# Nanobody substitutions at the surface of a DinB family protein

The starting design is a 123-residue nanobody, modelled against a largely helical surface of a DinB family protein from Acidobacteriaceae.

Target: MTTAALTTEELLITTTLKSWEQWVGRTSQFFDSLSDEQMLTEIAPGKNRPVYLLGHLLVVNDAIIPQLRLGEPNHADLRETFLDQPDRSDAKLPPLAELRQNWKDLNVRLTTLFAQLTPVEWLERHALVSEEDFAKEPHRNRLAIFLSRVSHTAYHLGQLRLQPK

Starting design: QVQLQESGGGLVQAGGSLRLSCTASGRTSDLSVMGWFRQAPGKDREFVAAIYLANGATDNAGSVKGRFTISRDNAKNTVYLQMNSLKPEDTAVYYCAATELIMLLRADRFQYWGQGTQVTVSS

This is the structural model for those sequences.
Amino acid sequence: MTTAALTTEELLITTTLKSWEQWVGRTSQFFDSLSDEQMLTEIAPGKNRPVYLLGHLLVVNDAIIPQLRLGEPNHADLRETFLDQPDRSDAKLPPLAELRQNWKDLNVRLTTLFAQLTPVEWLERHALVSEEDFAKEPHRNRLAIFLSRVSHTAYHLGQLRLQPK
Amino acid sequence: QVQLQESGGGLVQAGGSLRLSCTASGRTSDLSVMGWFRQAPGKDREFVAAIYLANGATDNAGSVKGRFTISRDNAKNTVYLQMNSLKPEDTAVYYCAATELIMLLRADRFQYWGQGTQVTVSS
């Protein structure tokens, strides 16, 4: 069996996917390091709690699936609590253990979905741009959404790390 | 730089089970995916199952879904293929394979290969 040479496009995509694995992995490790009490304590006075940011990342990254035109979201019912509304200490939340497990399951699901795309498919339009607009603005593709979500995950990890230990 | 060593093949009756093991050694820290391919006589190698080493995500070919399960040890150096409800059409040489790439589960994207282990399923 002869392994085919890696194309430039395949290298670019793999490099990008390894970055996503790194930042999601770091974020997951950080959440795993927090006790349930810490998850429910504001990062700083007047700021979000880690539990809110966990649910927020869950909802936002779950939405990658339909935005990349790869299927339906699993957690659309959590949008109001973790995206449309700010963090509120009196909000009814799903059990923290469920949020933790749903985050892990989502990242497993996203790994297999991303691996299915060829480099050409990564450059196809995302769901939020029409075919007409995409013809004029081809940078509005799946990869653009993906990179935005890597940056967003890293941004919130930065917020989480402000929490006193 | 990566060596793969398979074990666990053999002869089994239809409906039976086997567990294959593959241990990676050498420069394994850059591996992203380990998995299994199989090749029946006169046919091309076909994908069976893979595990993504960063988070344990798995993918299985449709023909073995629900019957075969891929897993790994905690050190991520050994992967296992649990094969249940075996059928005569599962008869093949099973190859462990590994790659540093995170895309497409095709044989030509896997950089490292084991020697293969025969699995024979009798009627």

Residues are numbered sequentially along each chain, without an antibody numbering scheme. The nanobody's CDR3 lies across target residues from L6 to E21 and reaches A115 to P119, while CDR2 sits against the target helix bearing N107, V108 and T111. CDR1 hydrogen-bonds to target K18, and the framework touches target M1. All structures and binding effects described here are computed, and none has been measured.

## R109P

R109P, in CDR3, is predicted to be severely damaging. The arginine forms a salt bridge with target E10, whereas the proline variant cannot be placed reliably on the target. Proline removes the charge and also constrains the backbone, so this design cannot separate the two effects.

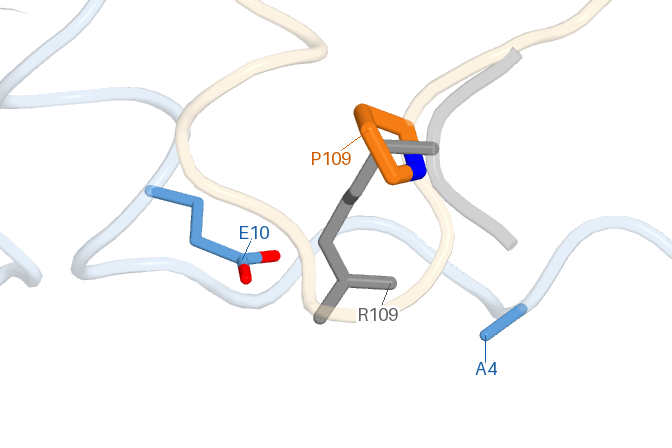
R109P, laid onto the earlier design's pose near target A4 and E10, with the old side chain gray, the new one orange and target residues blue. Here and below, any dashes link polar atoms that lie close in one sampled model; the text counts only contacts that most of the models share.

## F110W

F110W leaves the score essentially unchanged and is not retained. This CDR3 phenylalanine only grazes target T3, to which tryptophan makes a backbone hydrogen bond. Binder Y95 gains contact with target M1, while binder I102 loses target E21. The larger ring appears to fit without adding much.

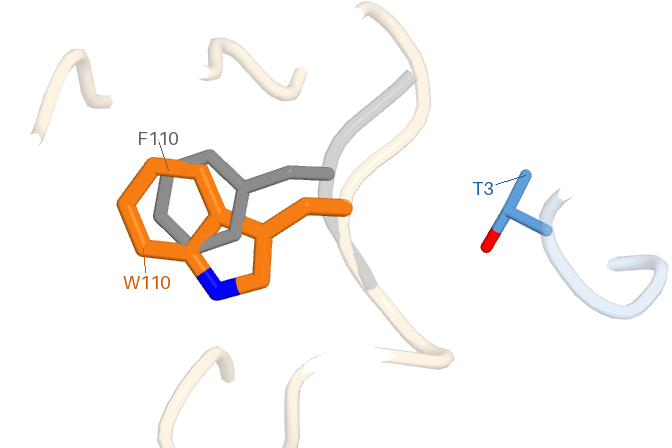
F110W beside target T3.

## R109L

R109L is predicted to be tolerated, and the starting design stays in place. Leucine gives up the salt bridge and only brushes target E10, while binder I102 gains a backbone hydrogen bond to target T14. The charge therefore seems dispensable, at least with this replacement.

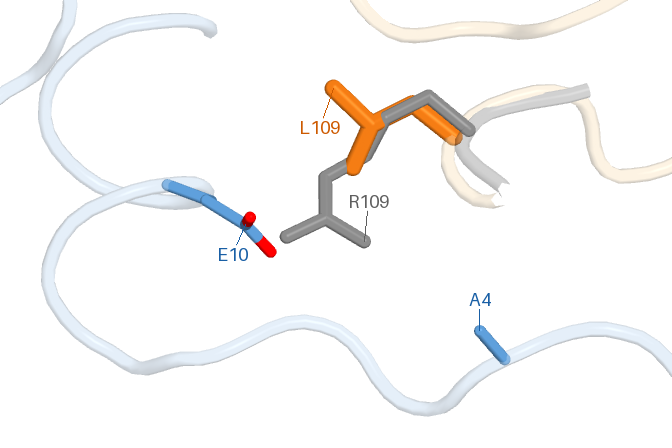
R109L beside target A4 and E10.

## R109Q

With R109Q, the design is far inferior by the score. The arginine's pairing with target E10 gives way to a complex with no dependable arrangement. Since leucine also lacks the charge, the lost salt bridge is an insufficient explanation, and the contacts offer no other.

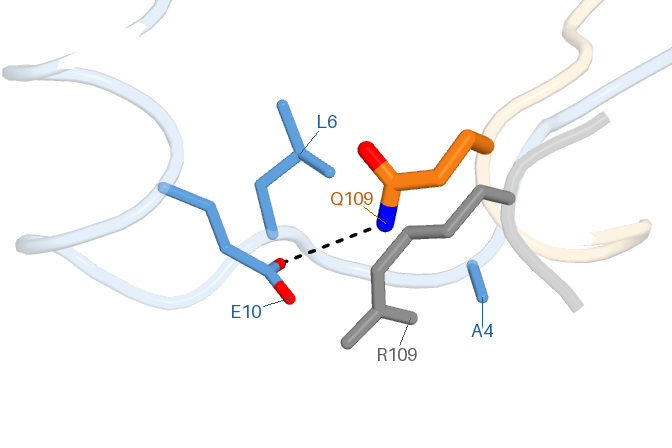
R109Q near target A4, L6 and E10.

## A57T

A57T, in CDR2, makes no appreciable difference to the score and is left behind. Like alanine, threonine rests against target V108 and T111, so there seems to be room for a small branched side chain. Changes elsewhere go both ways, including a hydrogen bond gained to target T14 and others lost to N107 and K18.

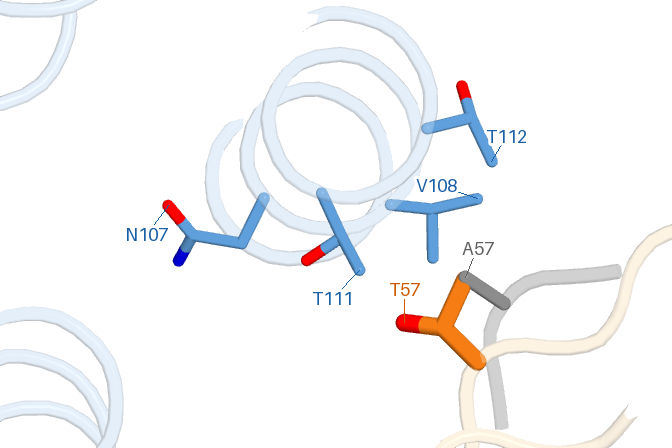
A57T facing target N107, V108, T111 and T112.

## M103N

M103N, in CDR3, is predicted to be damaging. Methionine lies against target E10, I13 and P119, whereas asparagine makes a hydrogen bond to target T14 instead. A short polar side chain probably cannot replace the nonpolar surface that methionine buries between these two target segments.

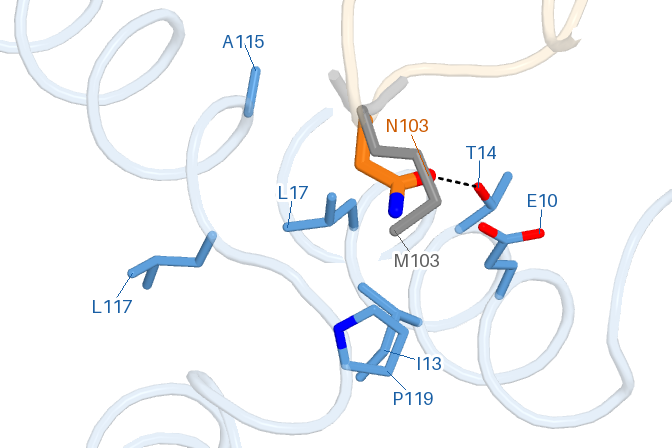
M103N among target E10, I13, T14, L17, A115, L117 and P119.

## A57Q

The score falls steeply with A57Q. Alanine fits against target V108 and T111, but the glutamine variant has no trustworthy modelled position. Taken with the tolerance of threonine, this suggests a space too tight for a long polar side chain.

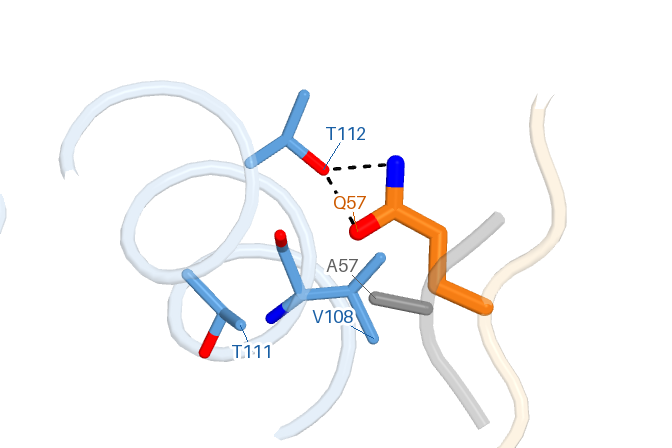
A57Q near target V108, T111 and T112.

## N55M

N55M, in CDR2, is superior by the score and becomes the best design so far. Asparagine hydrogen-bonds to target T111 and the backbone of N107; methionine instead lies along target W20, E21, V24 and N107. Its flexible, nonpolar chain plausibly gains more by covering this patch than the hydrogen bonds provided. Binder I102 also gains a backbone hydrogen bond to target T14, although binder L104 and R109 lose some packing.

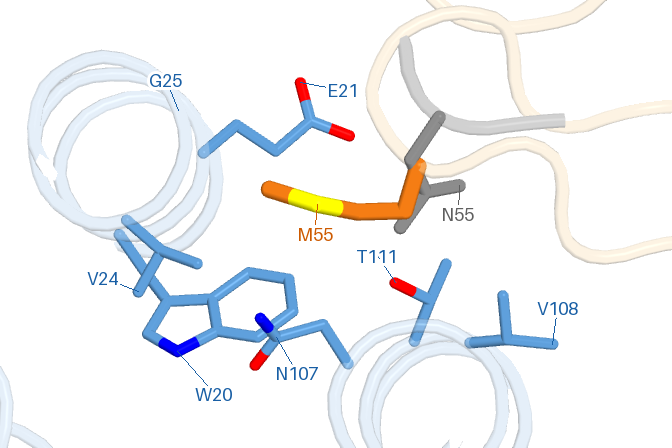
N55M among target W20, E21, V24, G25, N107, V108 and T111.

## L101Y

Added to N55M, the CDR3 substitution L101Y is predicted to be advantageous and is carried forward. In this background leucine contacts target L6 and T14, and tyrosine only L6. The neighboring binder M103 picks up target L6 and T14 while leaving I13. The benefit may come from this repacking, but the contacts do not settle it.

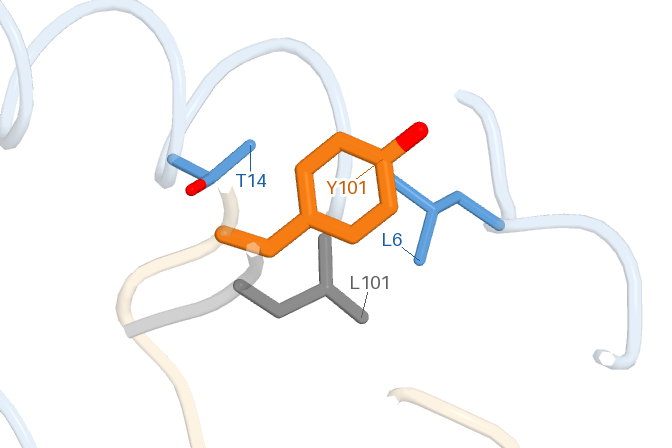
L101Y beside target L6 and T14.

## L104G

L104G scores about level with the best design so far and is not adopted. This CDR3 leucine rests on target Q116, whereas glycine makes only a glancing contact with target A115; binder M103 gains contact with target E10. That the whole side chain can go suggests leucine contributes little here.

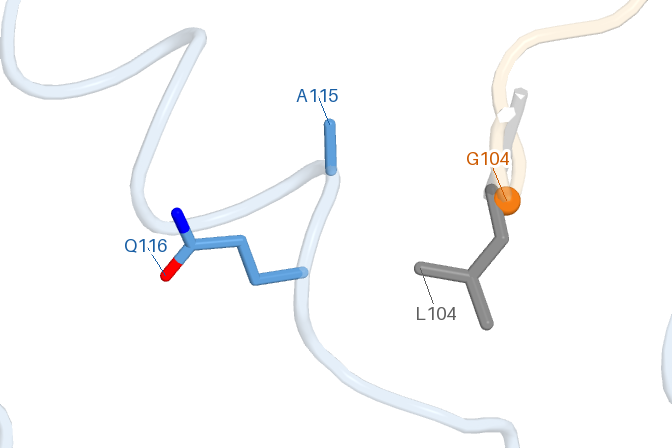
L104G beside target A115 and Q116.

## L104Y

L104Y is superior by the score, giving N55M + L101Y + L104Y as the best design so far. Leucine's contact with target Q116 is exchanged for packing against target E10 and T118, a hydrogen bond to E10, and a main-chain hydrogen bond with A115. Binder M103 also gains contact with E10. With its broad ring and polar tip, tyrosine appears able to link two target segments that leucine does not span.

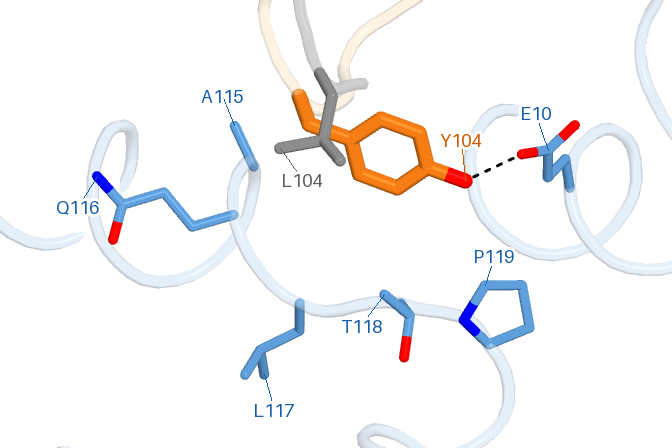
L104Y among target E10, A115, Q116, L117, T118 and P119.

## F110I

F110I is inferior by the score. Isoleucine turns phenylalanine's faint contact with target T3 into a backbone hydrogen bond, and binder M55 gains target W20, but binder Y104 loses both its hydrogen bond and its packing with target E10. The aromatic ring may help hold CDR3 in shape.

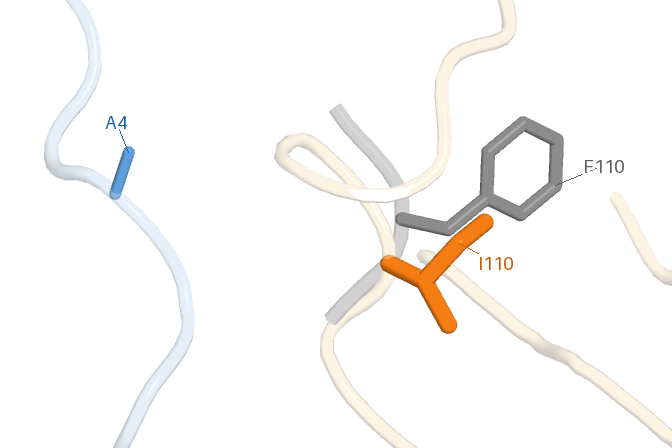
F110I near target A4.

## A54N

The CDR2 substitution A54N is predicted to be tolerated, without displacing the best design so far. Asparagine keeps alanine's contact with target E21 and adds a hydrogen bond to it, while binder M55 loses target N107. An exposed hydrogen bond competes with water, which may be why it yields no net gain.

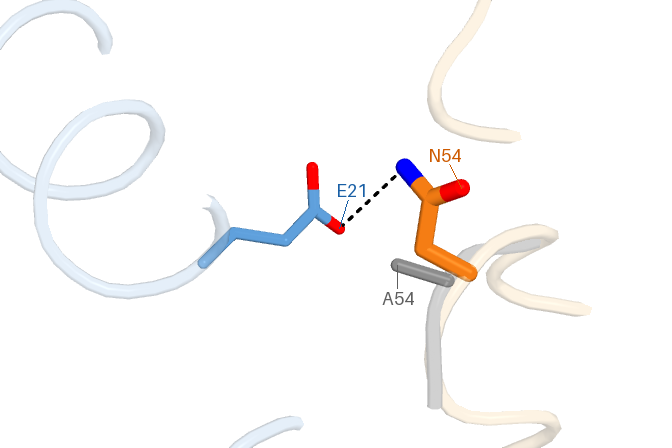
A54N beside target E21.

## M55Q

M55Q is predicted to be damaging. Of methionine's contacts with target E21, V24 and N107, glutamine keeps only the last. The two side chains are similar in length, so the comparison points to nonpolar character, beyond reach alone, as methionine's advantage.

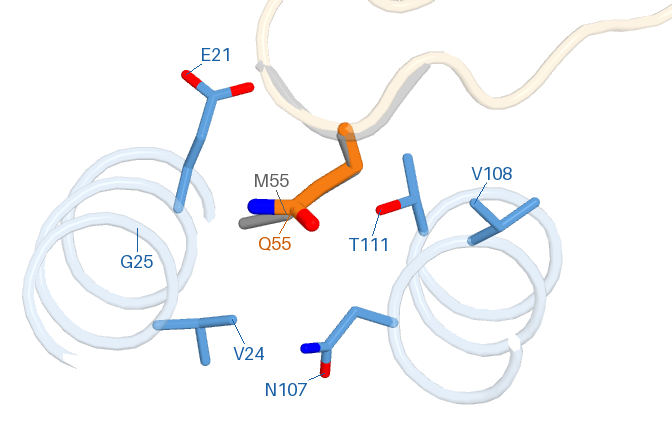
M55Q among target E21, V24, G25, N107, V108 and T111.

## D59E

The score hardly moves with D59E, in CDR2, and aspartate is kept. Aspartate scarcely reaches target Q116, whereas the longer glutamate hydrogen-bonds to it and leans on target T112. These polar contacts at the rim of the site seem to add little.

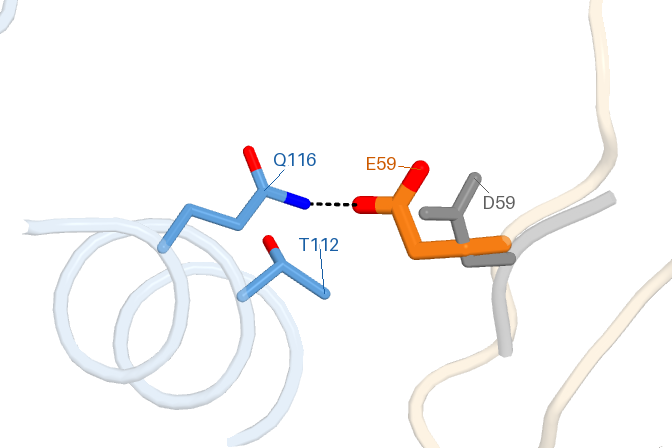
D59E beside target T112 and Q116.

## F110L

F110L is predicted to be highly damaging. Leucine makes the backbone hydrogen bond to target T3 that phenylalanine lacks, and binder M55 gains target W20, but binder Y104 no longer packs against target E10 or T118. Both aliphatic replacements thus disturb Y104, whereas tryptophan was tolerated in the starting design. This is consistent with a supporting role for an aromatic ring.

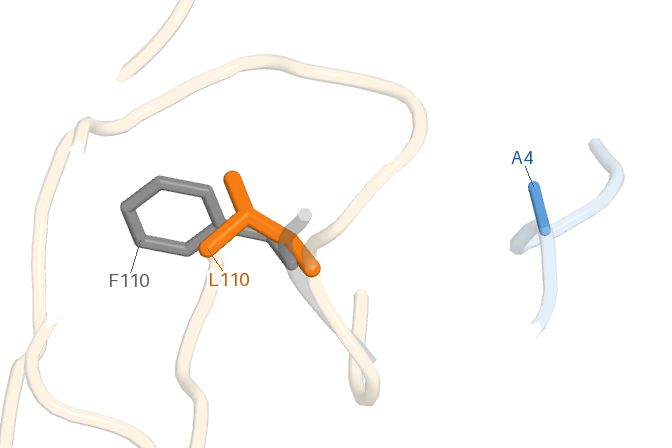
F110L near target A4.

## Y52S

Y52S, in CDR2, is markedly inferior by the score. Tyrosine covers target T111 and A115, while serine only skims target E21 and T111. Binder M55 gains contact with T111, but binder Y104 loses its main-chain hydrogen bond with A115. Removing the ring probably leaves a gap that also loosens the adjacent CDR3.

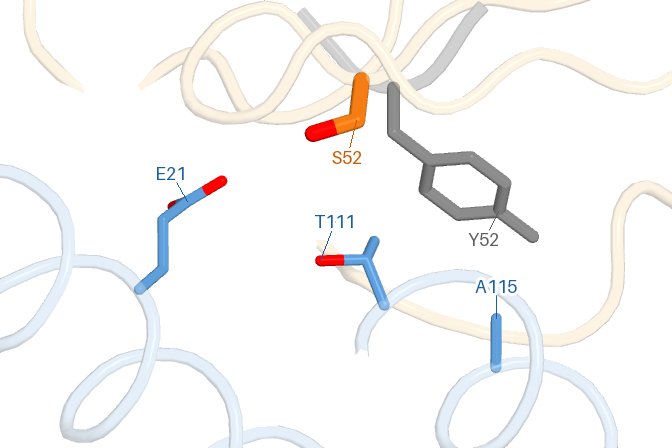
Y52S near target E21, T111 and A115.

## S32Y

A large predicted loss accompanies S32Y, in CDR1. Serine hydrogen-bonds to target K18, and with tyrosine the complex can no longer be modelled with confidence. The bulky ring may crowd the lysine, though this remains an inference.

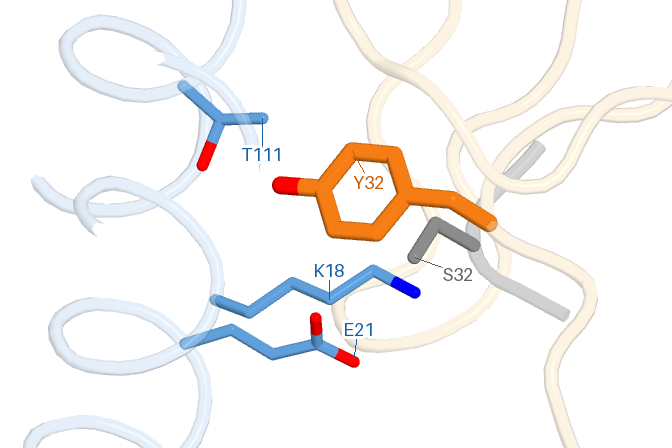
S32Y near target K18, E21 and T111.

## The final design

The best design overall is N55M + L101Y + L104Y. It is far superior to the starting design by the score, and its interface is predicted with confidence.

Final design: QVQLQESGGGLVQAGGSLRLSCTASGRTSDLSVMGWFRQAPGKDREFVAAIYLAMGATDNAGSVKGRFTISRDNAKNTVYLQMNSLKPEDTAVYYCAATEYIMYLRADRFQYWGQGTQVTVSS

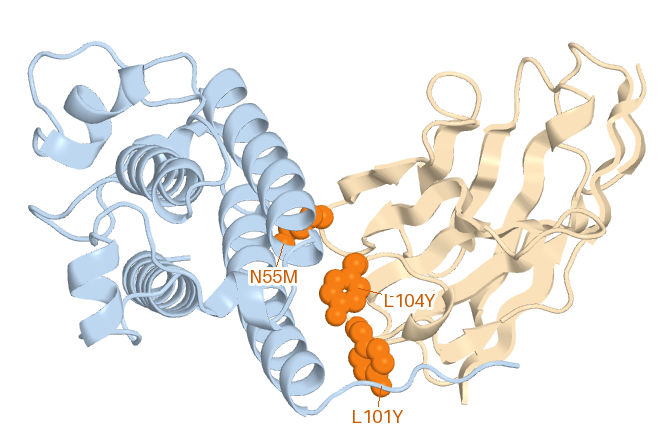
The final complex, with the target pale blue, the binder pale orange and the side chains that differ from the start as orange spheres.

## What the target wants from a binder

The predictions favor broad side-chain packing from CDR2 and CDR3. In CDR2, this means nonpolar M55 against target E21, V24 and N107, aromatic Y52 over target T111 and A115, and a small residue at 57 facing target V108. In CDR3, they favor Y101 and M103 around target L6 and T14, and Y104 linking target E10 to A115 and T118. Binder I102, never varied, lies against target L17, K18, E21 and A115. Binder position 110 appears to need an aromatic ring despite its slight direct contact, and small, polar S32 suits target K18.

The predictions argue against polar amides at binder positions 55 and 103, glutamine at 57, serine at 52, tyrosine at 32, and leucine or isoleucine at 110. Position 109 accepts arginine or leucine, but neither proline nor glutamine. Extra hydrogen bonds from positions 54 and 59 bring no computed advantage.